# Reshaping a nanobody against a TfoX/Sxy family protein

The target is a protein of the TfoX/Sxy family. The site lies near its N-terminus, taking in a helix, the neighboring strands and a connecting loop.

Target sequence: MSTQKETVEFILEKLGELGRFAVRAMFGEYALYGDGKVVGLICDDQLYVKILPASAELEDICDKDEAYPGSRPHYVVEEVQLSQIPNLSEILINIAKSLPDKKLKKPKPPTRKASAGRRKKSPKKSKHSK

Starting nanobody: QVQLQESGGGLVQAGGSLRLSCATSTHISGNMMVAWFRQAPGKEREFVAVLNLFLDKTDYANSVKNRFTISRDNAKNTVYLQMNSLKPEDTAVYYCAATNLYSITYSEGYFDNWGQGTQVTVSS

Co-folded model of the target and the binder:
């Protein structure tokens, strides 16, 4: 199964909000990011939206399915529905707002050697567990 | 993770040309964007040019369009920025950056791999 790059481009254009949505390739499919957080997947040329309180209005509009075998269920947004859900981009951004903060990005490169002197403290993970 | 190293900067008279190189530590894949950004003294970093391998196209900031050309040599794992008709306003540190994250815009926040930069100085 795979997703064509043209489908990704089409979905990003339909979502609008230039600069707020991006994708990362994952084994022929894509993770969809909104404001730096994973809000859905694009698999087999279809958009899959995370099921969360912020996306609950999609329950009455979209079918649910696994984006790939063994994944959590998502709302499936068919191509024709991209035009039929005018607030889809707002729903996706609200999903992002409801998720824990995660850095999409690395620190900016140094503009002066001062950043080269900053050591990143490696967080010590307590490890336990199995 | 891709490591990036810029070279080719220097001092040049207005109207002159320079070619910057960005050597990458690994093959540049079709799911990547490789871009040039620049930062002039006292200014914020700004986008210059991008090689968008996701869609096999290039794009440029309006201020450099028709003067700068981005290209690549896959055999050498290198991306180039050819800068022609240079102006004093082009004086900046030029950074190469790369990402596996495709977006319709070229915000620096989407680029997670950066070189250390190379200085370009254009005298009048």
């Amino acid at each position: 199964m795979s997703t064509q790059k043209e489908t990704v481009e089409f979905i990003l254009e339909k979502l609008g909000e230039l600069g707020r949505f991006a994708v990362r390739a994952m084994f022929g499919e894509y993770a969809l990011y909104g404001d730096g957080k994973v809000v859905g997947l694009i698999c087999d040329d279809q958009l899959y939206v995370k099921i969360l309180p912020a996306s609950a209005e999609l329950e009455d509009i979209c079918d649910k399915d696994e984006a790939y075998p063994g994944s959590r269920p998502h709302y499936v947004v068919e191509e024709v529905q991209l035009s039929q859900i005018p607030n889809l981009s707002e729903i996706l951004i609200n999903i992002a707002k409801s998720l824990p903060d995660k850095k999409l990005k690395k620190p900016k490169p140094p503009t002066r050697k001062a950043s080269a002197g900053r050591r990143k403290k490696s967080p010590k993970k307590s490890k336990h567990s199995k | 993770q891709v490591q990036l190293q810029e070279s080719g900067g220097g001092l040049v008279q207005a109207g002159g040309s320079l070619r910057l190189s960005c050597a990458t530590s690994t093959h540049i894949s079709g799911n990547m964007m490789v871009a040039w950004f620049r930062q002039a003294p006292g200014k914020e970093r700004e986008f210059v040019a991008v090689l968008n391998l996701f869609l096999d196209k290039t794009d440029y900031a309006n201020s450099v369009k028709n003067r700068f050309t981005i290209s690549r040599d896959n055999a050498k794992n290198t991306v180039y920025l050819q800068m022609n008709s240079l102006k004093p306003e082009d004086t900046a540190v030029y950074y190469c950056a790369a990402t596996n994250l495709y977006s319709i815009t070229y915000s620096e926040g989407y680029f997670d791999n950066w070189g250390q930069g190379t200085q370009v100085t254009v005298s009048s």

Every structure and outcome here is computed, with no binding experiment behind it. Numbering runs sequentially along each chain, not by an antibody scheme.

## Step 1: Asn100 to Asp

Q: Asn100, in the binder's CDR3 loop, only grazes target Val23, Arg24 and Ala25. What does Asp do here?

A: Predicted affinity rises, and the swap stays. Asp100 rests against target Arg24 and forms a salt bridge, so the gain likely comes from adding a complementary charge without extra bulk.

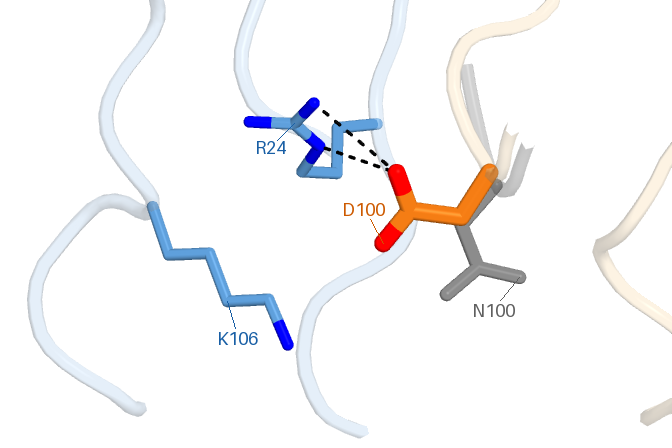
Asn100 (gray) to Asp (orange), with target Arg24 and Lys106 in blue. Here and below, any dashes link polar atoms that lie close in one sampled model; the discussion ignores those that don't recur across predictions.

## Step 2: Phe54 to Met, Tyr110 to His

Q: CDR2's Phe54 touches target Lys5, Val8 and Tyr30. CDR3's Tyr110 touches target Ala22 and hydrogen-bonds to the backbone of Gly19 and Arg20. How do Met and His compare?

A: Predicted affinity falls sharply. Met54 loses Val8, and His110 keeps only Ala22. Both sites may need a larger ring, though their effects cannot be separated.

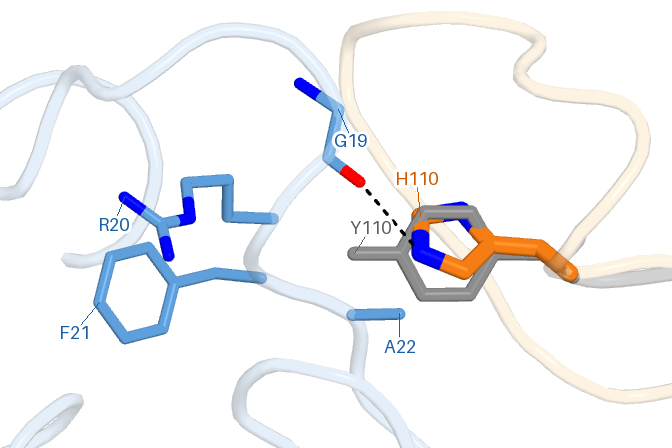
Tyr110 to His, overlaid on the new pose beside target Gly19 through Ala22.

## Step 3: Lys57 to Arg, Tyr110 to Phe

Q: CDR2's Lys57 has no stable contact, while Tyr110 bonds to the target backbone. What happens with Arg and Phe?

A: The pair is superior by the score and carries forward. The binder shifts, Arg57 forms a salt bridge with target Glu9, and Phe110 lies along target Gly19 through Ala22. Either the charge pairing or the broader packing could be responsible.

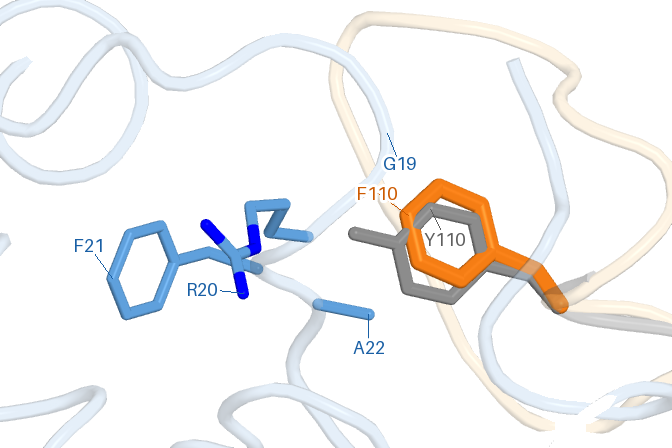
Tyr110 to Phe, overlaid beside target Gly19 through Ala22.

## Step 4: Ser107 to Tyr

Q: CDR3's Ser107 just brushes target Gly19. How does the much larger Tyr fare?

A: Predicted affinity rises, making this the best design so far. Tyr107 leans on target Arg20, and aromatic rings often pair well with arginine. An accompanying shift, bringing binder Gly30 and Leu55 against target Lys5, may also contribute.

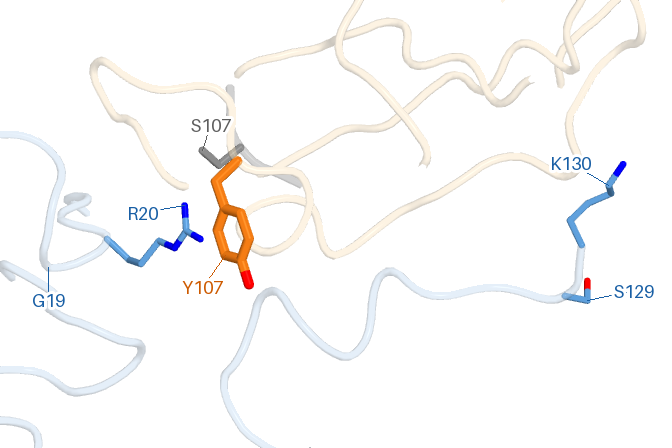
Ser107 to Tyr, with target Gly19 and Arg20.

## Step 5: Asp112 to Val

Q: CDR3's Asp112 began with a salt bridge to target Arg24 but now lacks a steady partner. Does Val change anything?

A: Predicted affinity holds about level, so Asp stays. Val finds no partner either, which probably explains the tie.

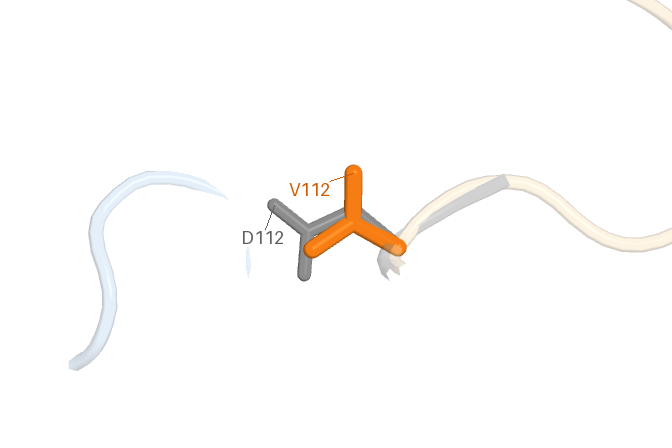
Asp112 to Val, overlaid with no target residue nearby.

## Step 6: Ser103 to Met, Asp112 to Tyr

Q: CDR3's Ser103 hydrogen-bonds to the backbone of target Phe21 and touches Ala22. What if it becomes Met while the idle Asp112 becomes Tyr?

A: The result is inferior by the score. Tyr112 reaches target Leu104, but Met103, lacking a hydroxyl, gives up the Phe21 bond. That loss is a plausible cause.

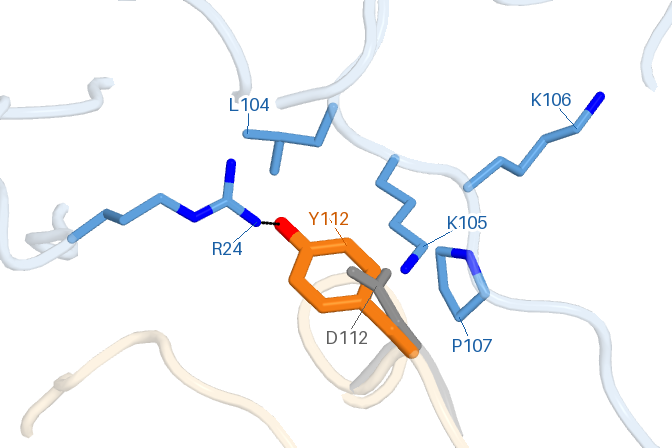
Asp112 to Tyr, overlaid beside target Arg24 and Leu104 through Pro107.

## Step 7: Glu108 to Pro, Gly109 to Asp

Q: Neither Glu108 nor Gly109 in CDR3 steadily contacts the target. What do Pro and Asp bring?

A: Predicted affinity hardly moves, and neither is kept. Pro108 stays unengaged, while Asp109 gains a salt bridge to target Arg20. The contacts do not explain why this earns nothing.

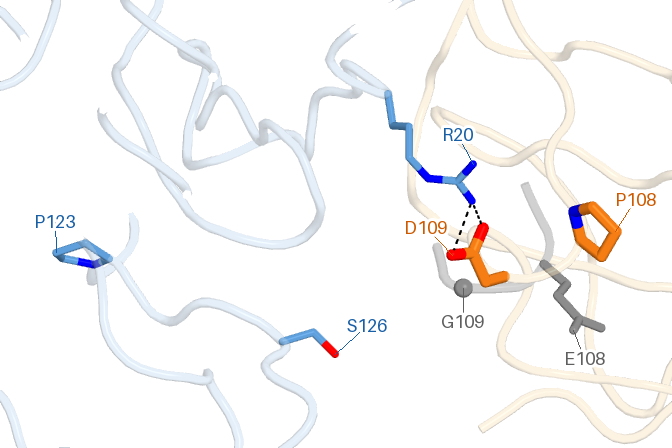
Glu108 to Pro and Gly109 to Asp, with target Arg20, Pro123 and Ser126.

## Step 8: Asp112 to Leu

Q: What about Leu in place of the binder's unpartnered Asp112?

A: The designs roughly tie by the score, and Asp remains. Leu112 meets target Leu104, but binder Leu55 and Leu101 each lose some packing, perhaps offsetting it.

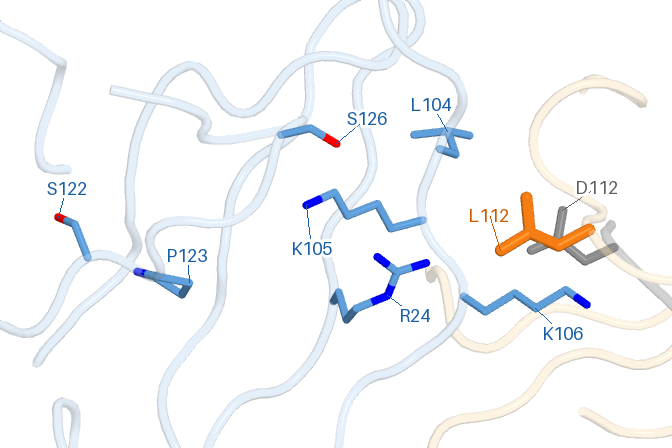
Asp112 to Leu, with target Arg24 and Leu104 through Lys106.

## Step 9: Leu101 to Gly, Thr105 to Ile

Q: In CDR3, Leu101 nestles against target Ala22, Arg24 and Tyr33, and Thr105 touches target Glu17. How do Gly and Ile perform?

A: Predicted affinity falls steeply. Ile105 still touches Glu17, but Gly101 has no side chain to pack. Target Arg24 also trades its salt bridge with binder Asp100 for one with Asp112. Leucine probably both fills space and steadies the loop, though neither swap is tested alone.

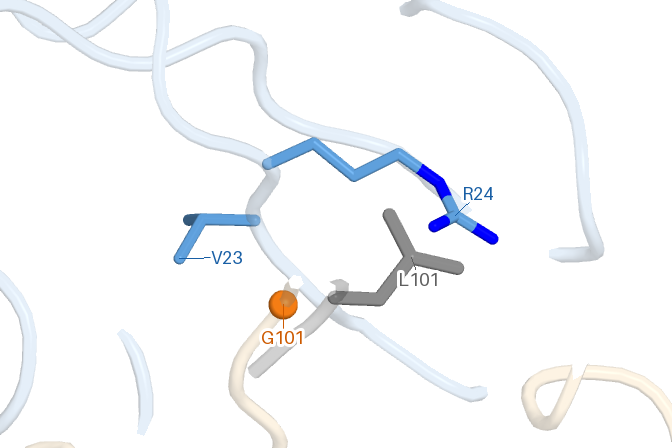
Leu101 to Gly, overlaid beside target Val23 and Arg24.

## Step 10: Asp112 to Tyr

Q: Binder Asp112 still has no lasting contact in the best design so far. What does Tyr do by itself?

A: Predicted affinity is essentially unchanged, so the swap is dropped. Tyr112 hydrogen-bonds to target Arg24 and lies along Leu104 through Pro107, contacts that apparently add little. This points to Ser103 to Met as the trouble in step 6.

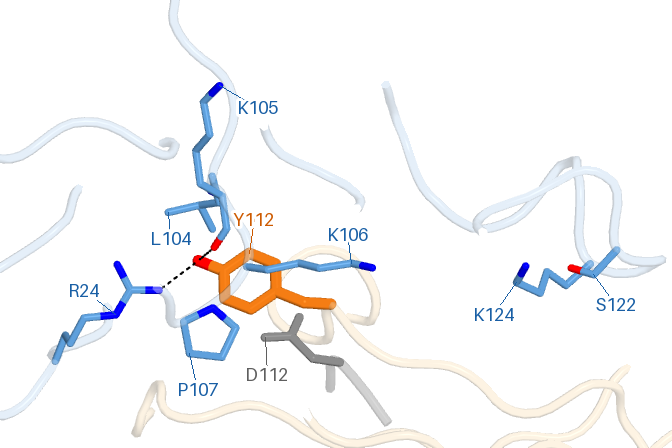
Asp112 to Tyr, with target Arg24 and Leu104 through Pro107.

## Step 11: Asn31 to Phe, Leu55 to Phe

Q: CDR1's Asn31 skims target Lys5 and Ala25, while CDR2's Leu55 sits against Lys5 and Glu9 on the target helix. What if both become Phe?

A: Predicted affinity rises, and both join the best design so far. Phe31 makes no lasting contact, whereas Phe55 extends the packing to target Glu6. Binder Tyr102 also gains a hydrogen bond to Glu9. Wider coverage of the helix may explain the gain, but the credit belongs to the pair.

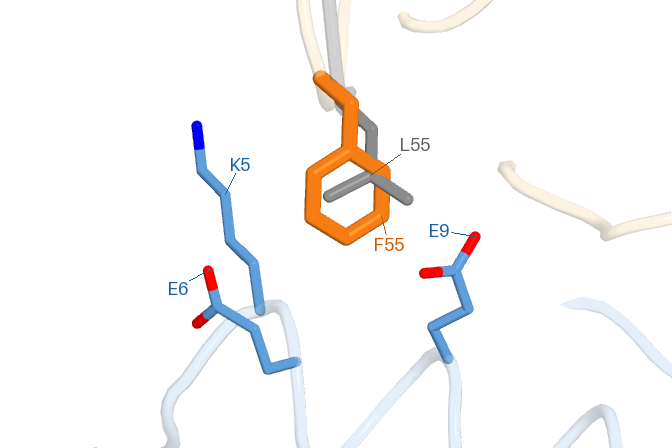
Leu55 to Phe, with target Lys5, Glu6 and Glu9.

## Step 12: Phe111 to Tyr

Q: CDR3's Phe111 has no steady hold on the target. Does adding a hydroxyl matter?

A: By the score it makes little difference, and Phe stays. Tyr111 is just as unengaged, so the hydroxyl presumably has nothing to offer the interface.

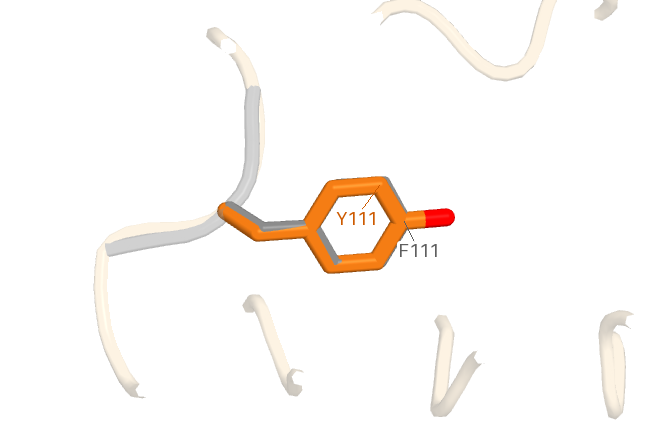
Phe111 to Tyr, overlaid with no target residue nearby.

## Step 13: Phe54 to Ser, Phe110 to Leu

Q: Binder Phe54 covers target Lys5, Val8 and Tyr30, and Phe110 covers target Arg20 through Ala22. What follows from Ser and Leu?

A: Predicted affinity falls. Ser54 keeps only a backbone hydrogen bond to Lys5, and Leu110 scarcely reaches Ala22. Lost packing at either site could account for it.

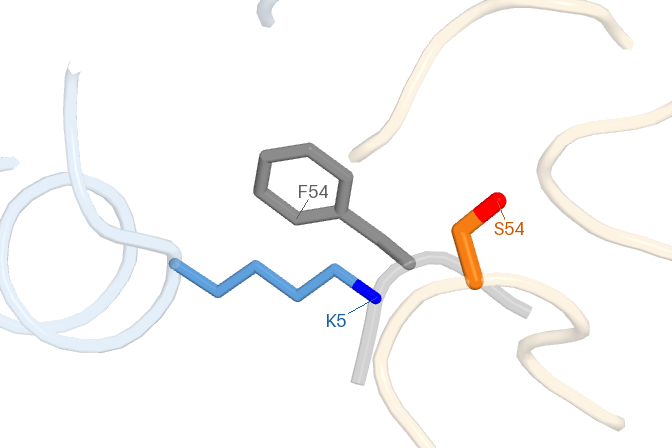
Phe54 to Ser, overlaid beside target Lys5.

## Step 14: Phe55 to Gln, Ser103 to Ile

Q: Binder Phe55 lies on the target helix, and Ser103 bonds to the backbone of target Phe21. How do Gln and Ile compare?

A: They are far inferior by the score. Gln55 exchanges packing for hydrogen bonds to target Lys5 and Glu9, while Ile103 loses the Phe21 bond, as Met did. Both changes may hurt.

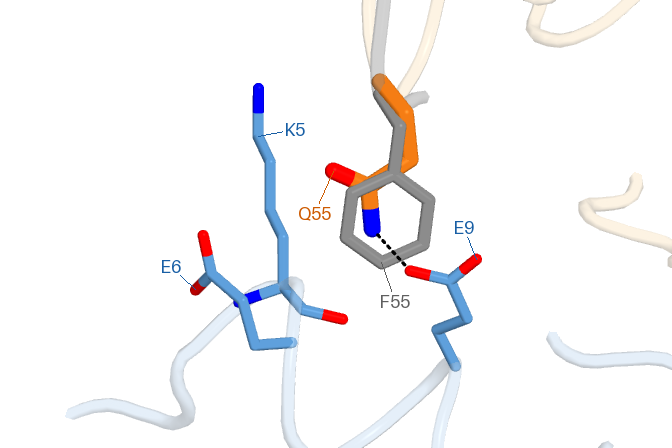
Phe55 to Gln, overlaid beside target Lys5, Glu6 and Glu9.

## Step 15: Phe54 to Gln, Tyr107 to Pro

Q: Binder Phe54 meets target Lys5, Val8 and Tyr30, and Tyr107 meets target Arg20. What is the effect of Gln and Pro?

A: Predicted affinity falls a long way. Neither new residue holds a stable contact. Losing both rings is the likely cause, and proline may also constrain CDR3 awkwardly.

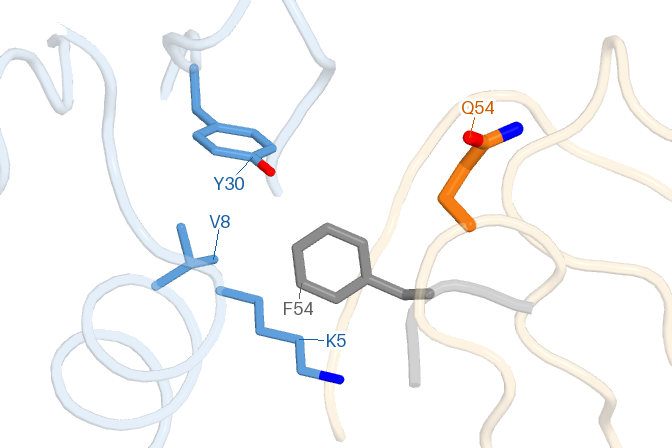
Phe54 to Gln, with target Lys5, Val8 and Tyr30.

## Step 16: Phe110 to Tyr

Q: Binder Phe110 rests along target Arg20 through Ala22. What if the original Tyr returns?

A: Predicted affinity stays about the same, and Phe is retained. Tyr110 replaces some packing with hydrogen bonds to the backbone of target Arg20 and Phe21. Either ring seems to serve, hinting that Arg57 mattered in step 3.

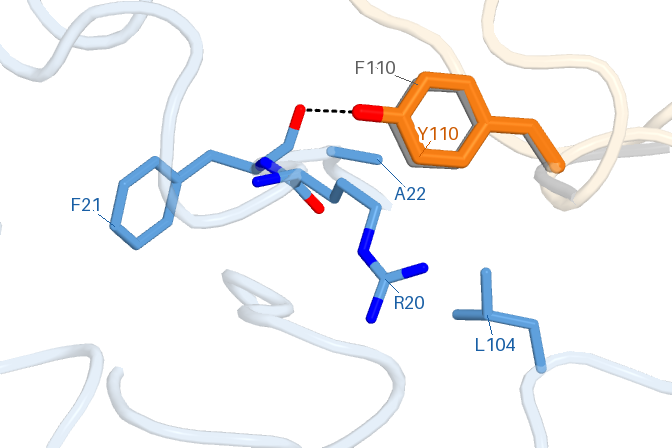
Phe110 to Tyr, with target Arg20, Phe21 and Ala22.

## Step 17: Tyr102 to Leu, Phe110 to Leu

Q: CDR3's Tyr102 hydrogen-bonds to target Glu9, touches Leu12 and pairs backbone to backbone with Val23. Phe110 lines target Arg20 through Ala22. What does Leu do at both?

A: This design is inferior by the score. Leu102 keeps the Val23 pairing but loses Glu9 and Leu12, and Leu110 only brushes Ala22. Leucine probably lacks the reach of the rings.

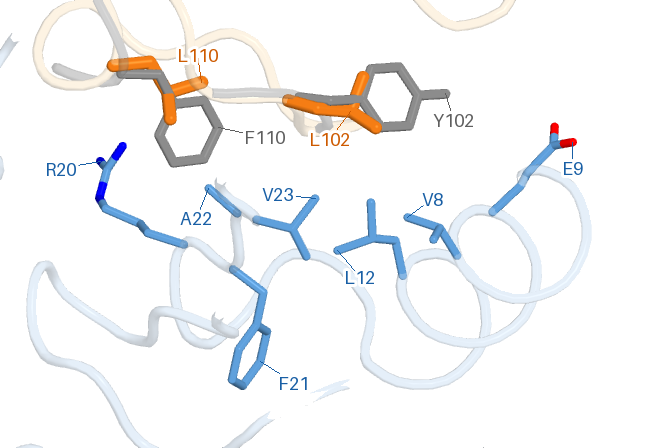
Tyr102 to Leu and Phe110 to Leu, with target Glu9, Leu12 and Arg20 through Val23.

## The resulting design

The overall best comes from step 11 and is far superior to the start by the score, with a confidently predicted interface. It carries Asn31 to Phe, Leu55 to Phe, Lys57 to Arg, Asn100 to Asp, Ser107 to Tyr and Tyr110 to Phe.

Final sequence: QVQLQESGGGLVQAGGSLRLSCATSTHISGFMMVAWFRQAPGKEREFVAVLNLFFDRTDYANSVKNRFTISRDNAKNTVYLQMNSLKPEDTAVYYCAATDLYSITYYEGFFDNWGQGTQVTVSS

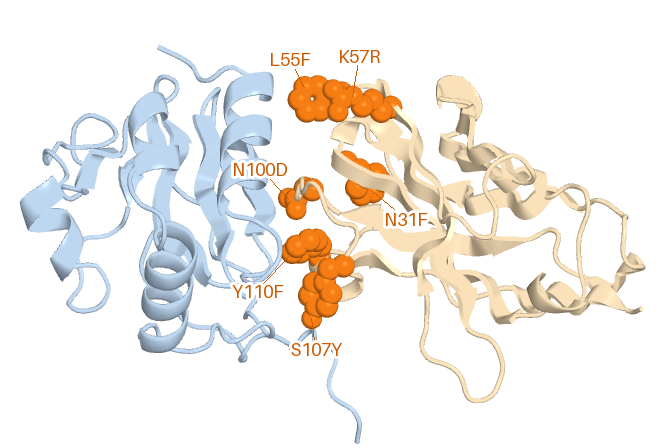
The whole complex, with the target pale blue, the binder pale orange and the changed side chains as orange spheres.

## What this target wants

On the target helix, the predictions favor aromatic rings at binder positions 54 and 55, with Arg57 facing target Glu9.

Along the target's strands and loop, they favor a CDR3 with Asp100 opposite target Arg24, hydrophobic Leu101 beside it, Tyr102 spanning strand and helix, and a small hydrogen-bonding Ser103. Around target Arg20, they favor Tyr107 and either Phe or Tyr at 110. Asp100 and Tyr107 have the cleanest evidence, since each is introduced alone.

The swaps tried at binder positions 108, 109, 111 and 112 add little predicted affinity, even when they create contacts. The predictions argue against stripping the interface rings, trimming Leu101 or putting a bulky hydrophobic residue at 103, though these warnings rest on paired swaps.